# Mutants of a minibinder against adenosine 5'-phosphosulfate reductase

The target was adenosine 5'-phosphosulfate reductase from Halieaceae.

Target sequence: MSSIRQLSQVELTRLHSIASRLGDAWGALSTQEALERALCGDAFVKNPALVSSFGADSAVLLHMVSMIKPDAQVIFLDTGFHFPETLVHRNQLVEKLGLKNVRSASVDPIAEKRLDARRRLHLSNPDSCCQLRKVSVLDRHLRMNDAWISGQRRSQSMTRSSIAMVEVDEARGKLKLNPLANWSHSDIAAYKAEHALPEHPLVAKGFPSIGCQPCTSAIKDGEDQRAGRWRSQQKLECGLHNRPNIIASSEYVA

Starting binder sequence: SIEEDYQELERLHFEGDLEGARRLLRRLQRSKDDSPEARMLRKAAKASVAYVAYRDAKRRGLRQ

Predicted starting complex, target first:
Amino acid sequence: MSSIRQLSQVELTRLHSIASRLGDAWGALSTQEALERALCGDAFVKNPALVSSFGADSAVLLHMVSMIKPDAQVIFLDTGFHFPETLVHRNQLVEKLGLKNVRSASVDPIAEKRLDARRRLHLSNPDSCCQLRKVSVLDRHLRMNDAWISGQRRSQSMTRSSIAMVEVDEARGKLKLNPLANWSHSDIAAYKAEHALPEHPLVAKGFPSIGCQPCTSAIKDGEDQRAGRWRSQQKLECGLHNRPNIIASSEYVA
Amino acid sequence: SIEEDYQELERLHFEGDLEGARRLLRRLQRSKDDSPEARMLRKAAKASVAYVAYRDAKRRGLRQ
């Protein structure tokens, strides 16, 4: 069994009611106003954490958080497979933005040794690789949080086109907040330019969506922004945000 | 070339080859190429060496 705490049906119903109310209320607010409510004391969101890949567009949400609450908890999932350029970008953003509470959440070394000692699981079973290096890591590091915040936007891909600003993460029993859900690619670009935010070094090399090194490649003109993710596989998402298809498969054992 | 050095760095980083990454970093630090691409490559190599060293230390702790 996974480390995920199961909620009762009553608890899930209540969580869905909260998400609907927050979605309605925050739909009338600017992104920054909604994010301030989430970070600074909403009655229904008491202990949120921002989860960031420090990828191509991550600077936007990180900058907003830094302006609102620089000691807000930020979790970087240290999968062991990040590009070295992502590590440079992360270090630059942490320093430039004055973020005070960024923590790397590492894959469990005992589980890694047992399940992926040769670091080749991404080839044979990419879903299990993401389960080991992303999903199980996040599950462990969110135990004390009632909500988490992601940078997901509907404009990023077809698989994300139905993302709501406030969702229920049923498998984890938590709220999931997507404050940039309705932002376009041009909105992101304009924000980056307005605030002179550093660009991820791989964007200039044709990488508009950046994840783990072995599962990320440059895209060609005309391709979707996420077309370089798992290019040779039948996989479109890592499972971090889409709980049902991860639960139906063999899960991590750590 | 810079592209070949990026490919080498990415391989060494992925494999966790600390001594290889250190050797590459030393070679890149001796280069007189001051282009933005070369400066970024040196930063990436420094970040890689630091990360791979950190991972090696964690793995040694696991062998206790």
């Amino acid at each position: 069994m996974s480390s995920i705490r199961q909620l009762s049906q009553v608890e899930l119903t209540r969580l869905h009611s909260i998400a609907s109310r927050l979605g309605d209320a925050w739909g009338a607010l600017s992104t920054q106003e909604a994010l301030e409510r989430a970070l600074c004391g909403d009655a229904f969101v008491k202990n949120p954490a921002l989860v960031s890949s420090f990828g191509a567009d991550s600077a936007v949400l990180l900058h907003m958080v830094s302006m609102i609450k620089p000691d807000a908890q930020v979790i970087f999932l240290d999968t062991g497979f990040h590009f070295p350029e992502t590590l440079v970008h992360r270090n630059q953003l942490v320093e430039k933005l004055g973020l005070k509470n960024v923590r790397s959440a590492s894959v469990d070394p005992i589980a890694e040794k047992r399940l992926d000692a040769r670091r080749r699981l991404h080839l044979s079973n990419p879903d299990s690789c993401c389960q080991l290096r992303k999903v199980s890591v996040l599950d462990r590091h969110l135990r004390m949080n009632d909500a988490w915040i992601s940078g997901q936007r509907r404009s990023q891909s077809m698989t994300r086109s139905s993302i709501a600003m406030v969702e229920v993460d049923e498998a984890r029993g938590k709220l999931k907040l997507n404050p940039l859900a309705n932002w376009s690619h041009s909105d992101i670009a304009a924000y980056k330019a307005e605030h002179a935010l550093p660009e991820h070094p791989l964007v200039a090399k044709g990488f508009p969506s950046i994840g783990c090194q072995p599962c990320t490649s440059a895209i060609k003109d005309g391709e979707d922004q996420r077309a370089g993710r798992w290019r040779s596989q039948q996989k479109l998402e890592c499972g971090l945000h889409n709980r049902p298809n991860i639960i139906a498969s063999s899960e991590y054992v750590a | 070339s810079i592209e070949e050095d990026y490919q080498e760095l990415e391989r060494l980083h992925f494999e966790g080859d600390l001594e290889g990454a250190r050797r590459l970093l030393r070679r890149l630090q001796r280069s007189k190429d001051d282009s933005p691409e070369a400066r970024m490559l040196r930063k990436a190599a420094k970040a890689s060496v630091a990360y791979v060293a950190y991972r090696d230390a964690k793995r040694r702790g696991l062998r206790q």

All structures and binding effects described here were predicted by computation, and none was measured.

## Y6D and K43W

With Y6D and K43W, the binder ranked far below the starting design in predicted binding. In the binder, Tyr6 of helix 1 had rested against target Glu85 and Lys205, and Lys43 of helix 3 against target Val88. The mutant could not be placed reliably. An aspartate may have repelled Glu85, or a tryptophan crowded Val88, but their effects could not be separated.

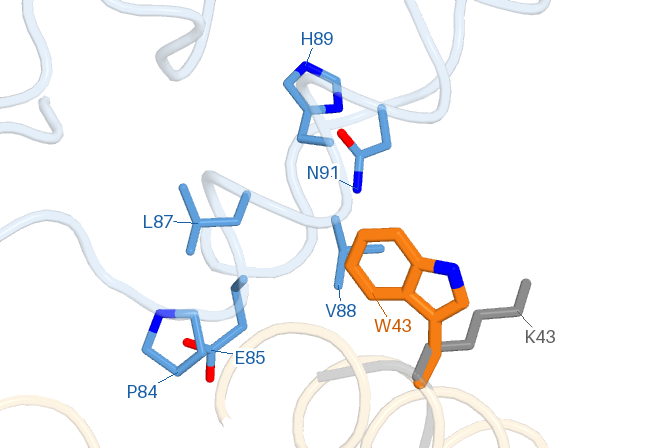
K43W laid onto the earlier design's pose near target Val88, with the old side chain gray, the new one orange and target residues blue. Each close-up shows one of several predicted models, with close polar atoms joined by dashes; only those that persist from model to model count as bonds in the text.

## Y51E

For predicted binding to the target, Y51E was very harmful. Binder Tyr51, in helix 3, had hydrogen-bonded to target Asp78 and lain against both Asp78 and Leu87. No dependable pose emerged with glutamate, which plausibly suffered from losing the ring and from bringing a negative charge toward Asp78.

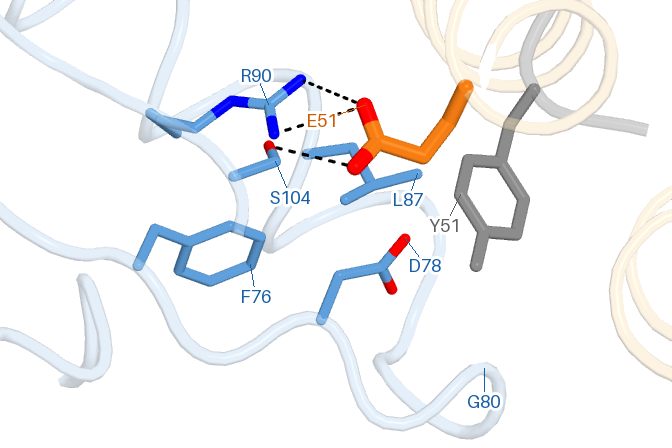
Y51E beside target Asp78, Gly80, Leu87 and Arg90.

## F14Y and L62P

Upon mutation to F14Y and L62P, the complex was predicted to form much less readily. In helix 1, binder Tyr14 kept the contacts of phenylalanine with target Phe81, Pro214 and Arg119, and hydrogen-bonded to His122 in place of packing against it. Pro62, in the binder's terminal loop, gave up the leucine's contact with target Pro109, and binder Arg55 lost its salt bridge to target Glu112. Proline may have distorted the end of helix 3, although this pair could not establish that.

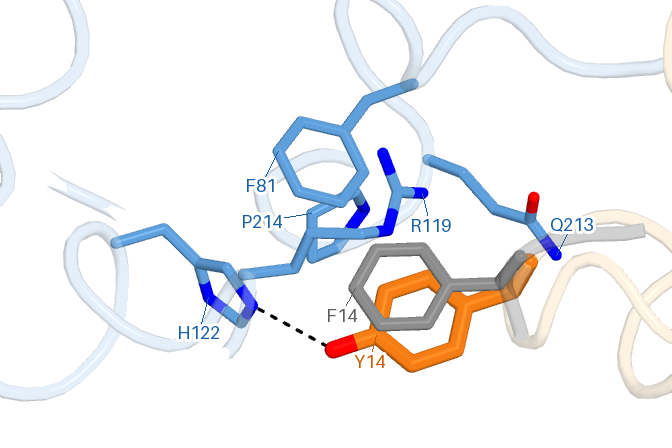
F14Y among target Phe81, Arg119, His122 and Pro214.

## Y51V

The Y51V mutant's modelled grip on the target was far looser than that of the starting design, and its binding position was uncertain. Valine adds no charge, so the result suggested that a short, branched side chain could not replace the tyrosine's reach toward target Asp78 and Leu87.

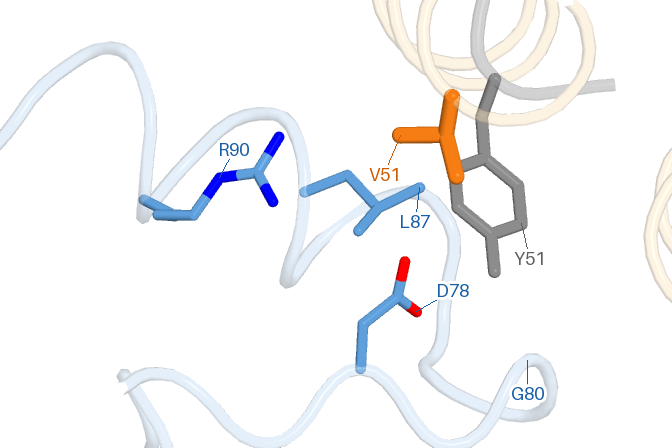
Y51V with target Asp78, Gly80, Leu87 and Arg90.

## K43M

Carrying K43M, the binder was predicted to interact more strongly than the starting design. Binder Met43 lay against target Val88, as lysine had, and a salt bridge appeared between binder Arg59 and target Glu112. A flexible, uncharged side chain probably suited the nonpolar valine better. K43M was carried forward in the best design so far.

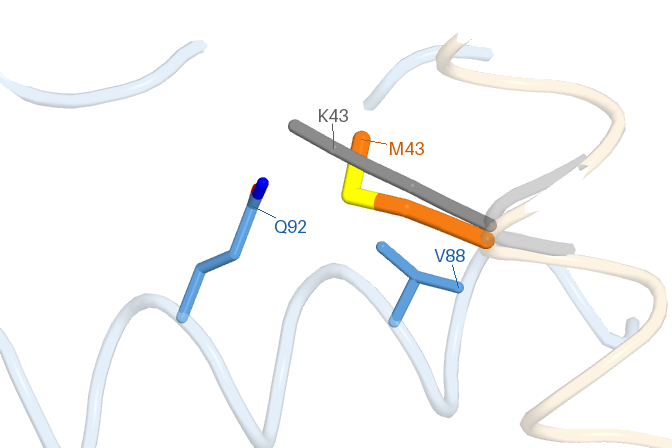
K43M next to target Val88 and Gln92.

## M43R and R55E

The mutant with M43R and R55E was classed as sharply lowering predicted affinity. It yielded no trustworthy pose. M43R returned a charge to the position facing target Val88, while R55E reversed the charge of a helix 3 residue that had paired with target Glu112, albeit near the positive target Arg119. Either mutation could have contributed, and the design retained Met43 and Arg55.

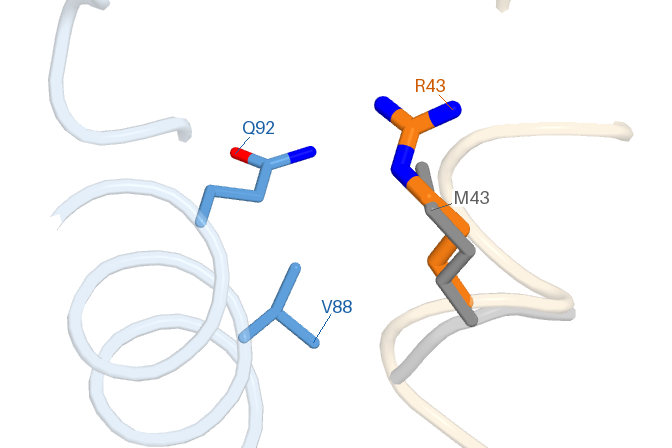
M43R laid onto the earlier design's pose, near target Val88 and Gln92.

## K58L and L62V

With K58L and L62V, the binder ranked alongside the best design so far in predicted binding. Binder Lys58 and Leu62 had both leaned on target Pro109. Leu58 only grazed target Ser106 and Pro109, and Val62 had no lasting contact. A new hydrogen bond from binder Tyr54 to Ser106 may have offset the lost packing. Neither mutation was kept.

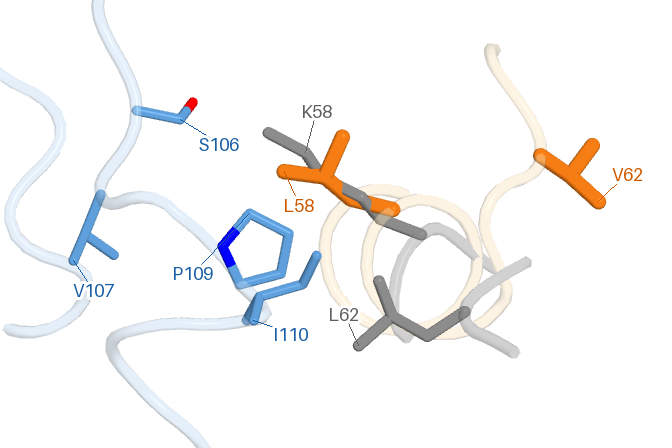
K58L and L62V near target Ser106, Val107, Pro109 and Ile110.

## Y6V

For binding to the target, Y6V was predicted to be harmful. Whereas binder Tyr6 had extended across target Glu85 and Lys205, valine scarcely reached Glu85. The salt bridge from binder Arg59 to target Glu112 also disappeared. Position 6 appeared to need a larger side chain to span the gap, consistent with the earlier mutant containing Y6D.

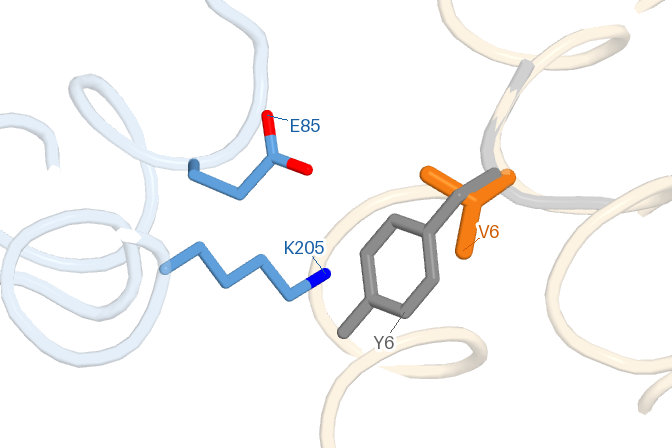
Y6V facing target Glu85 and Lys205.

## F14L and A47R

Upon introduction of F14L and A47R, the complex was expected to form far less readily. Binder Phe14 had nestled among target Phe81, Gln213 and Pro214, and binder Ala47 had lightly brushed target Pro84, Leu87 and Val88. Without a reliable structure, the cause remained open: leucine removed an aromatic face, while arginine put a long, charged chain opposite a nonpolar patch.

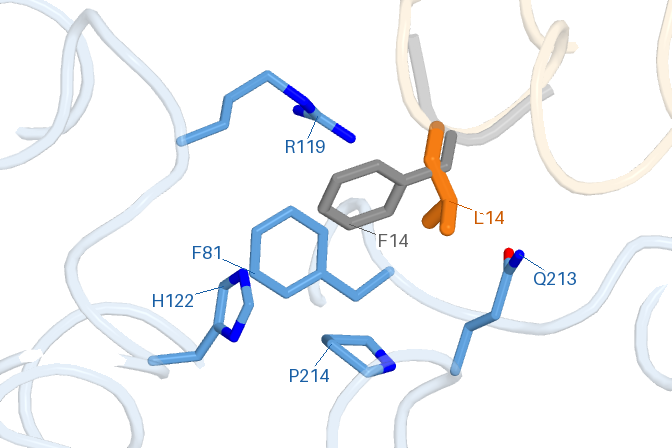
F14L laid onto the earlier design's pose, among target Phe81, His122, Gln213 and Pro214.

## L62I

The L62I mutant's computed grip was no tighter or looser than that of the best design so far. Isoleucine in the binder's terminal loop met target Pro109 as leucine had, suggesting that this contact tolerated different branching. Leu62 was retained.

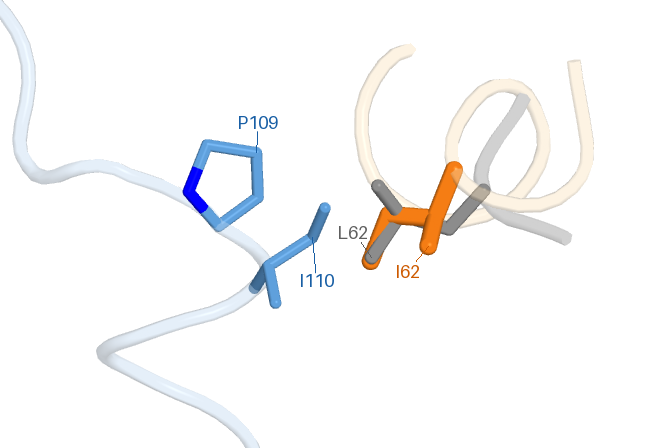
L62I beside target Pro109 and Ile110.

## G16Q and R55H

Carrying G16Q and R55H, the binder formed a stronger predicted interaction than the best design so far. Binder Gln16 reached from a loop to target Arg119, where glycine had made no stable contact. Binder His55 exchanged the arginine's salt bridge with target Glu112 for a hydrogen bond to target Asp78, also removing a like charge near Arg119.

Binder Tyr51 gained packing against target Gly80 and hydrogen bonds to the backbone of Gly80 and Phe81, although binder Tyr6 and Glu10 lost some packing. Reduced repulsion and a closer fit to this target loop may explain the gain, but neither mutation was tested alone. Both were carried forward with K43M.

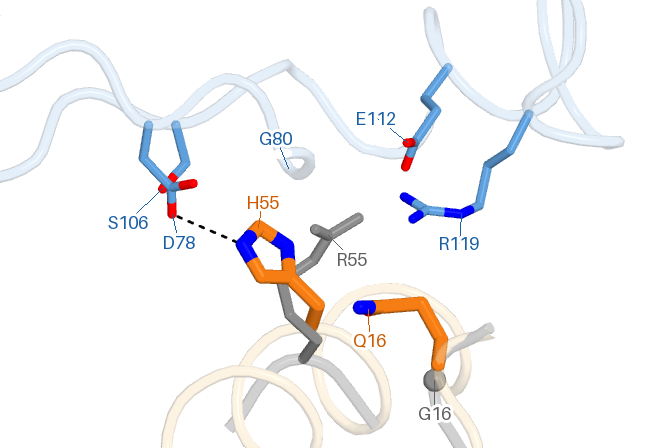
R55H and G16Q with target Asp78, Gly80, Glu112 and Arg119.

## Y51I

Mutant Y51I was predicted to be strongly affinity-lowering. Binder Ile51 still touched target Leu87 but lost the tyrosine's contacts with target Asp78 and the loop from Gly80 to His82. New contacts elsewhere, including a salt bridge from binder Glu3 to target Lys205, did not compensate. As with valine, hydrophobicity alone seemed insufficient.

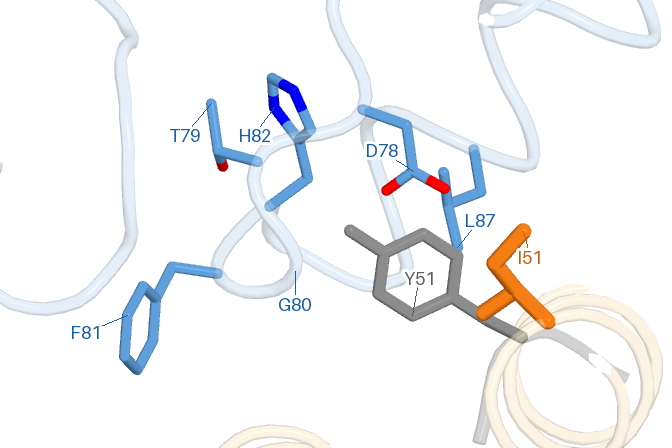
Y51I beside target Asp78, Gly80, Phe81, His82 and Leu87.

## Y51F

With Y51F, the binder's predicted binding was about level with that of the best design so far. Binder Phe51 lost the tyrosine's hydrogen bonds but stayed against target Asp78, Gly80 and Leu87, while binder Lys58 gained a hydrogen bond to target Ser106. Set against the glutamate, valine and isoleucine mutants, this implied that the aromatic ring mattered more than the hydroxyl. Tyr51 remained in the design.

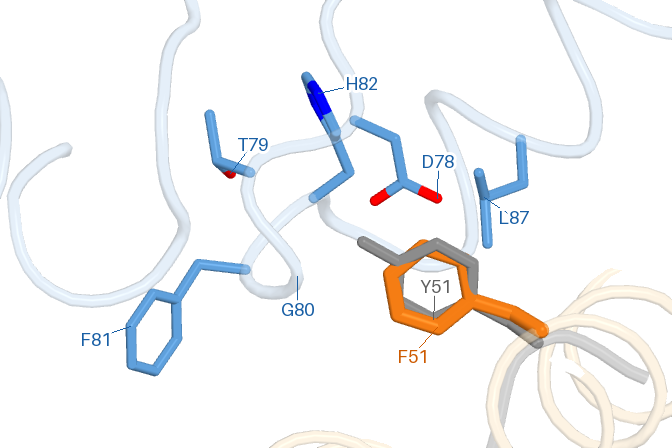
Y51F among target Asp78, Gly80, His82 and Leu87.

## M40S and A44K

For predicted binding, the combination of M40S and A44K was inconsequential. In binder helix 3, Ser40 lost the methionine's contacts with target Val88 and Pro201. Lys44, replacing an alanine that hardly met the target, lay against target Glu85 and Val88 and formed a salt bridge with Glu85, though close to the like charge of Lys205. Gains and losses may have cancelled, and the pair was not adopted.

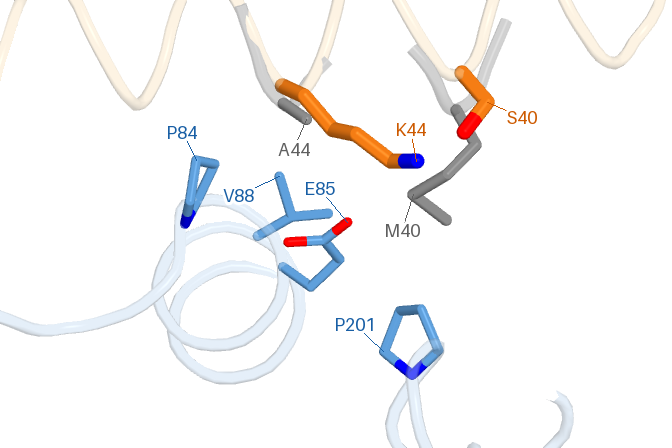
A44K and M40S near target Pro84, Glu85, Val88 and Pro201.

## M40L and Y51E

Upon introduction of M40L and Y51E, the modelled complex formed less readily. Binder Leu40 preserved the contacts with target Val88 and Pro201. Binder Glu51 found a salt bridge with target Arg90, but sat near the negative Asp78 and lost the hydrogen bonds to the target loop. Glutamate was therefore the likelier cause. The penalty was milder than for Y51E in the starting design, perhaps because the intervening mutations helped hold the binder in place.

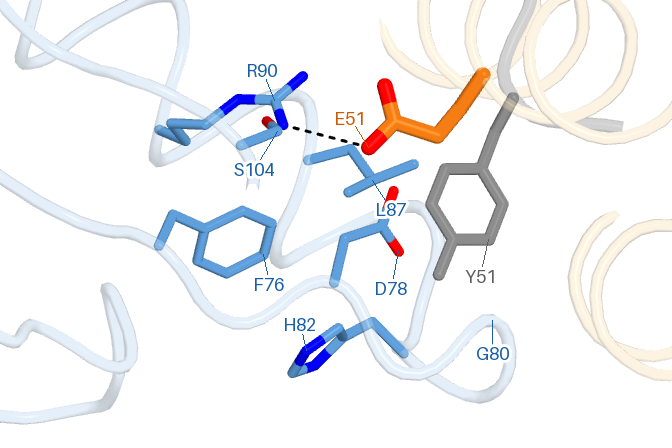
Y51E with target Asp78, Gly80, His82, Leu87 and Arg90.

## E10M and K58R

With E10M and K58R, the mutant's predicted grip was tighter than before. Binder Met10 removed a negative charge near target Glu85, settled against Pro84 and made a backbone hydrogen bond to Gln213. Binder Arg58 kept the lysine's contact with target Pro109, adding packing against Ser106 and a hydrogen bond to the Val107 backbone. Binder Tyr6 also regained its packing with Glu85 and hydrogen-bonded to it. Both charge relief and the longer reach of arginine may have helped, and the two mutations were carried forward together.

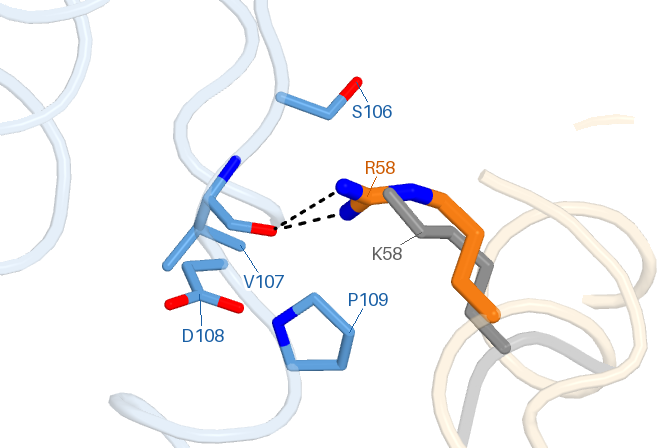
K58R along target Ser106, Val107, Asp108 and Pro109.

## F14Y

Carrying F14Y alone, the binder formed a predicted interaction that roughly matched that of the best design so far. Binder Tyr14 stayed among target Phe81, His122 and Pro214 and added a hydrogen bond to His122. It no longer packed against target Gln213, nor did binder Arg58 against target Ser106. This tolerance pointed to L62P as the likelier liability in the earlier pair, although the backgrounds differed. Phe14 was retained.

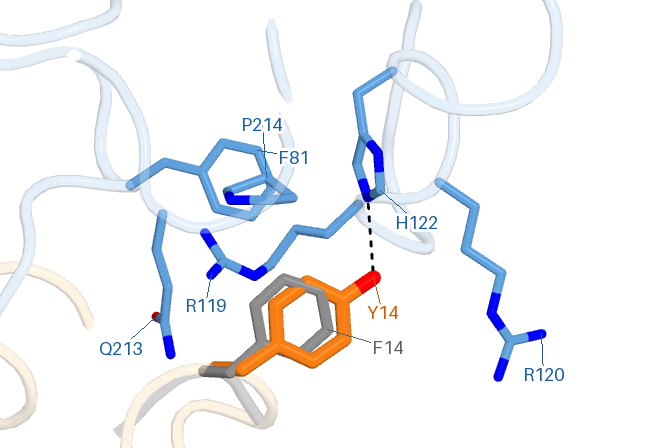
F14Y surrounded by target Phe81, Arg119, His122, Gln213 and Pro214.

## A44L

Mutant A44L was classed as preserving predicted affinity. Binder Leu44 made fuller contact than alanine, covering target Pro84, Glu85 and Val88, but binder Met40, one helical turn away, lost its hold on target Val88 and Pro201. The two side chains may have competed for the same surface, and A44L was not kept.

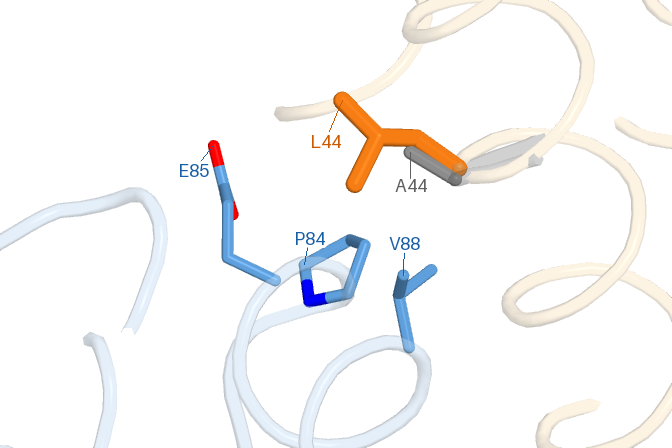
A44L facing target Pro84, Glu85 and Val88.

## The final design and the target's preferences

The best design overall combined E10M, G16Q, K43M, R55H and K58R. Its predicted binding was far better than that of the starting design, and its interface was modelled with confidence.

Final binder sequence: SIEEDYQELMRLHFEQDLEGARRLLRRLQRSKDDSPEARMLRMAAKASVAYVAYHDARRRGLRQ

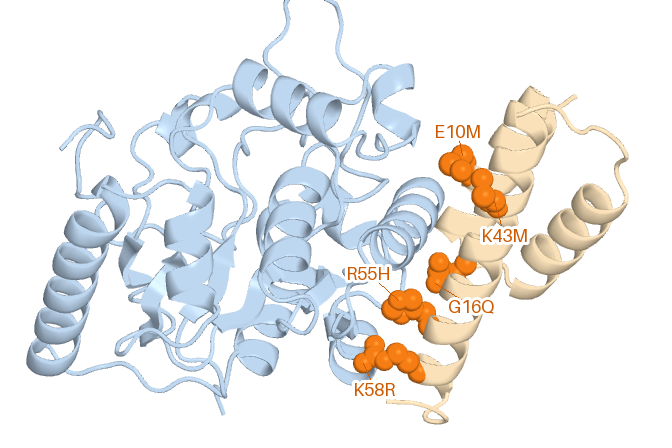
The whole final complex, with the target pale blue, the binder pale orange and side chains that differ from the start as orange spheres.

The predictions favored an interface carried by binder helices 1 and 3. The clearest preference was for an aromatic ring at position 51, where tyrosine or phenylalanine covered target Asp78, Gly80 and Leu87. Either ring also served at position 14, against target Phe81, His122 and Pro214, and tyrosine was preferred to valine at position 6, beside target Glu85.

Around these rings, the predictions favored methionine at position 43, against target Val88. They also favored two binder pairs whose members were not tested singly: Met10 with Arg58, facing target Pro84 and the Ser106 to Pro109 stretch, and Gln16 with His55, facing target Arg119 and Asp78. Binder His13, Tyr54 and Arg59 supplied polar contacts but were never varied, while positions 40, 44 and 62 accepted some changes without benefit.

The predictions disfavored acidic or branched aliphatic residues at position 51 and a small residue at position 6. On the weaker evidence of paired mutations, they also argued against proline at 62, tryptophan or arginine at 43, glutamate at 55, leucine at 14 and arginine at 47.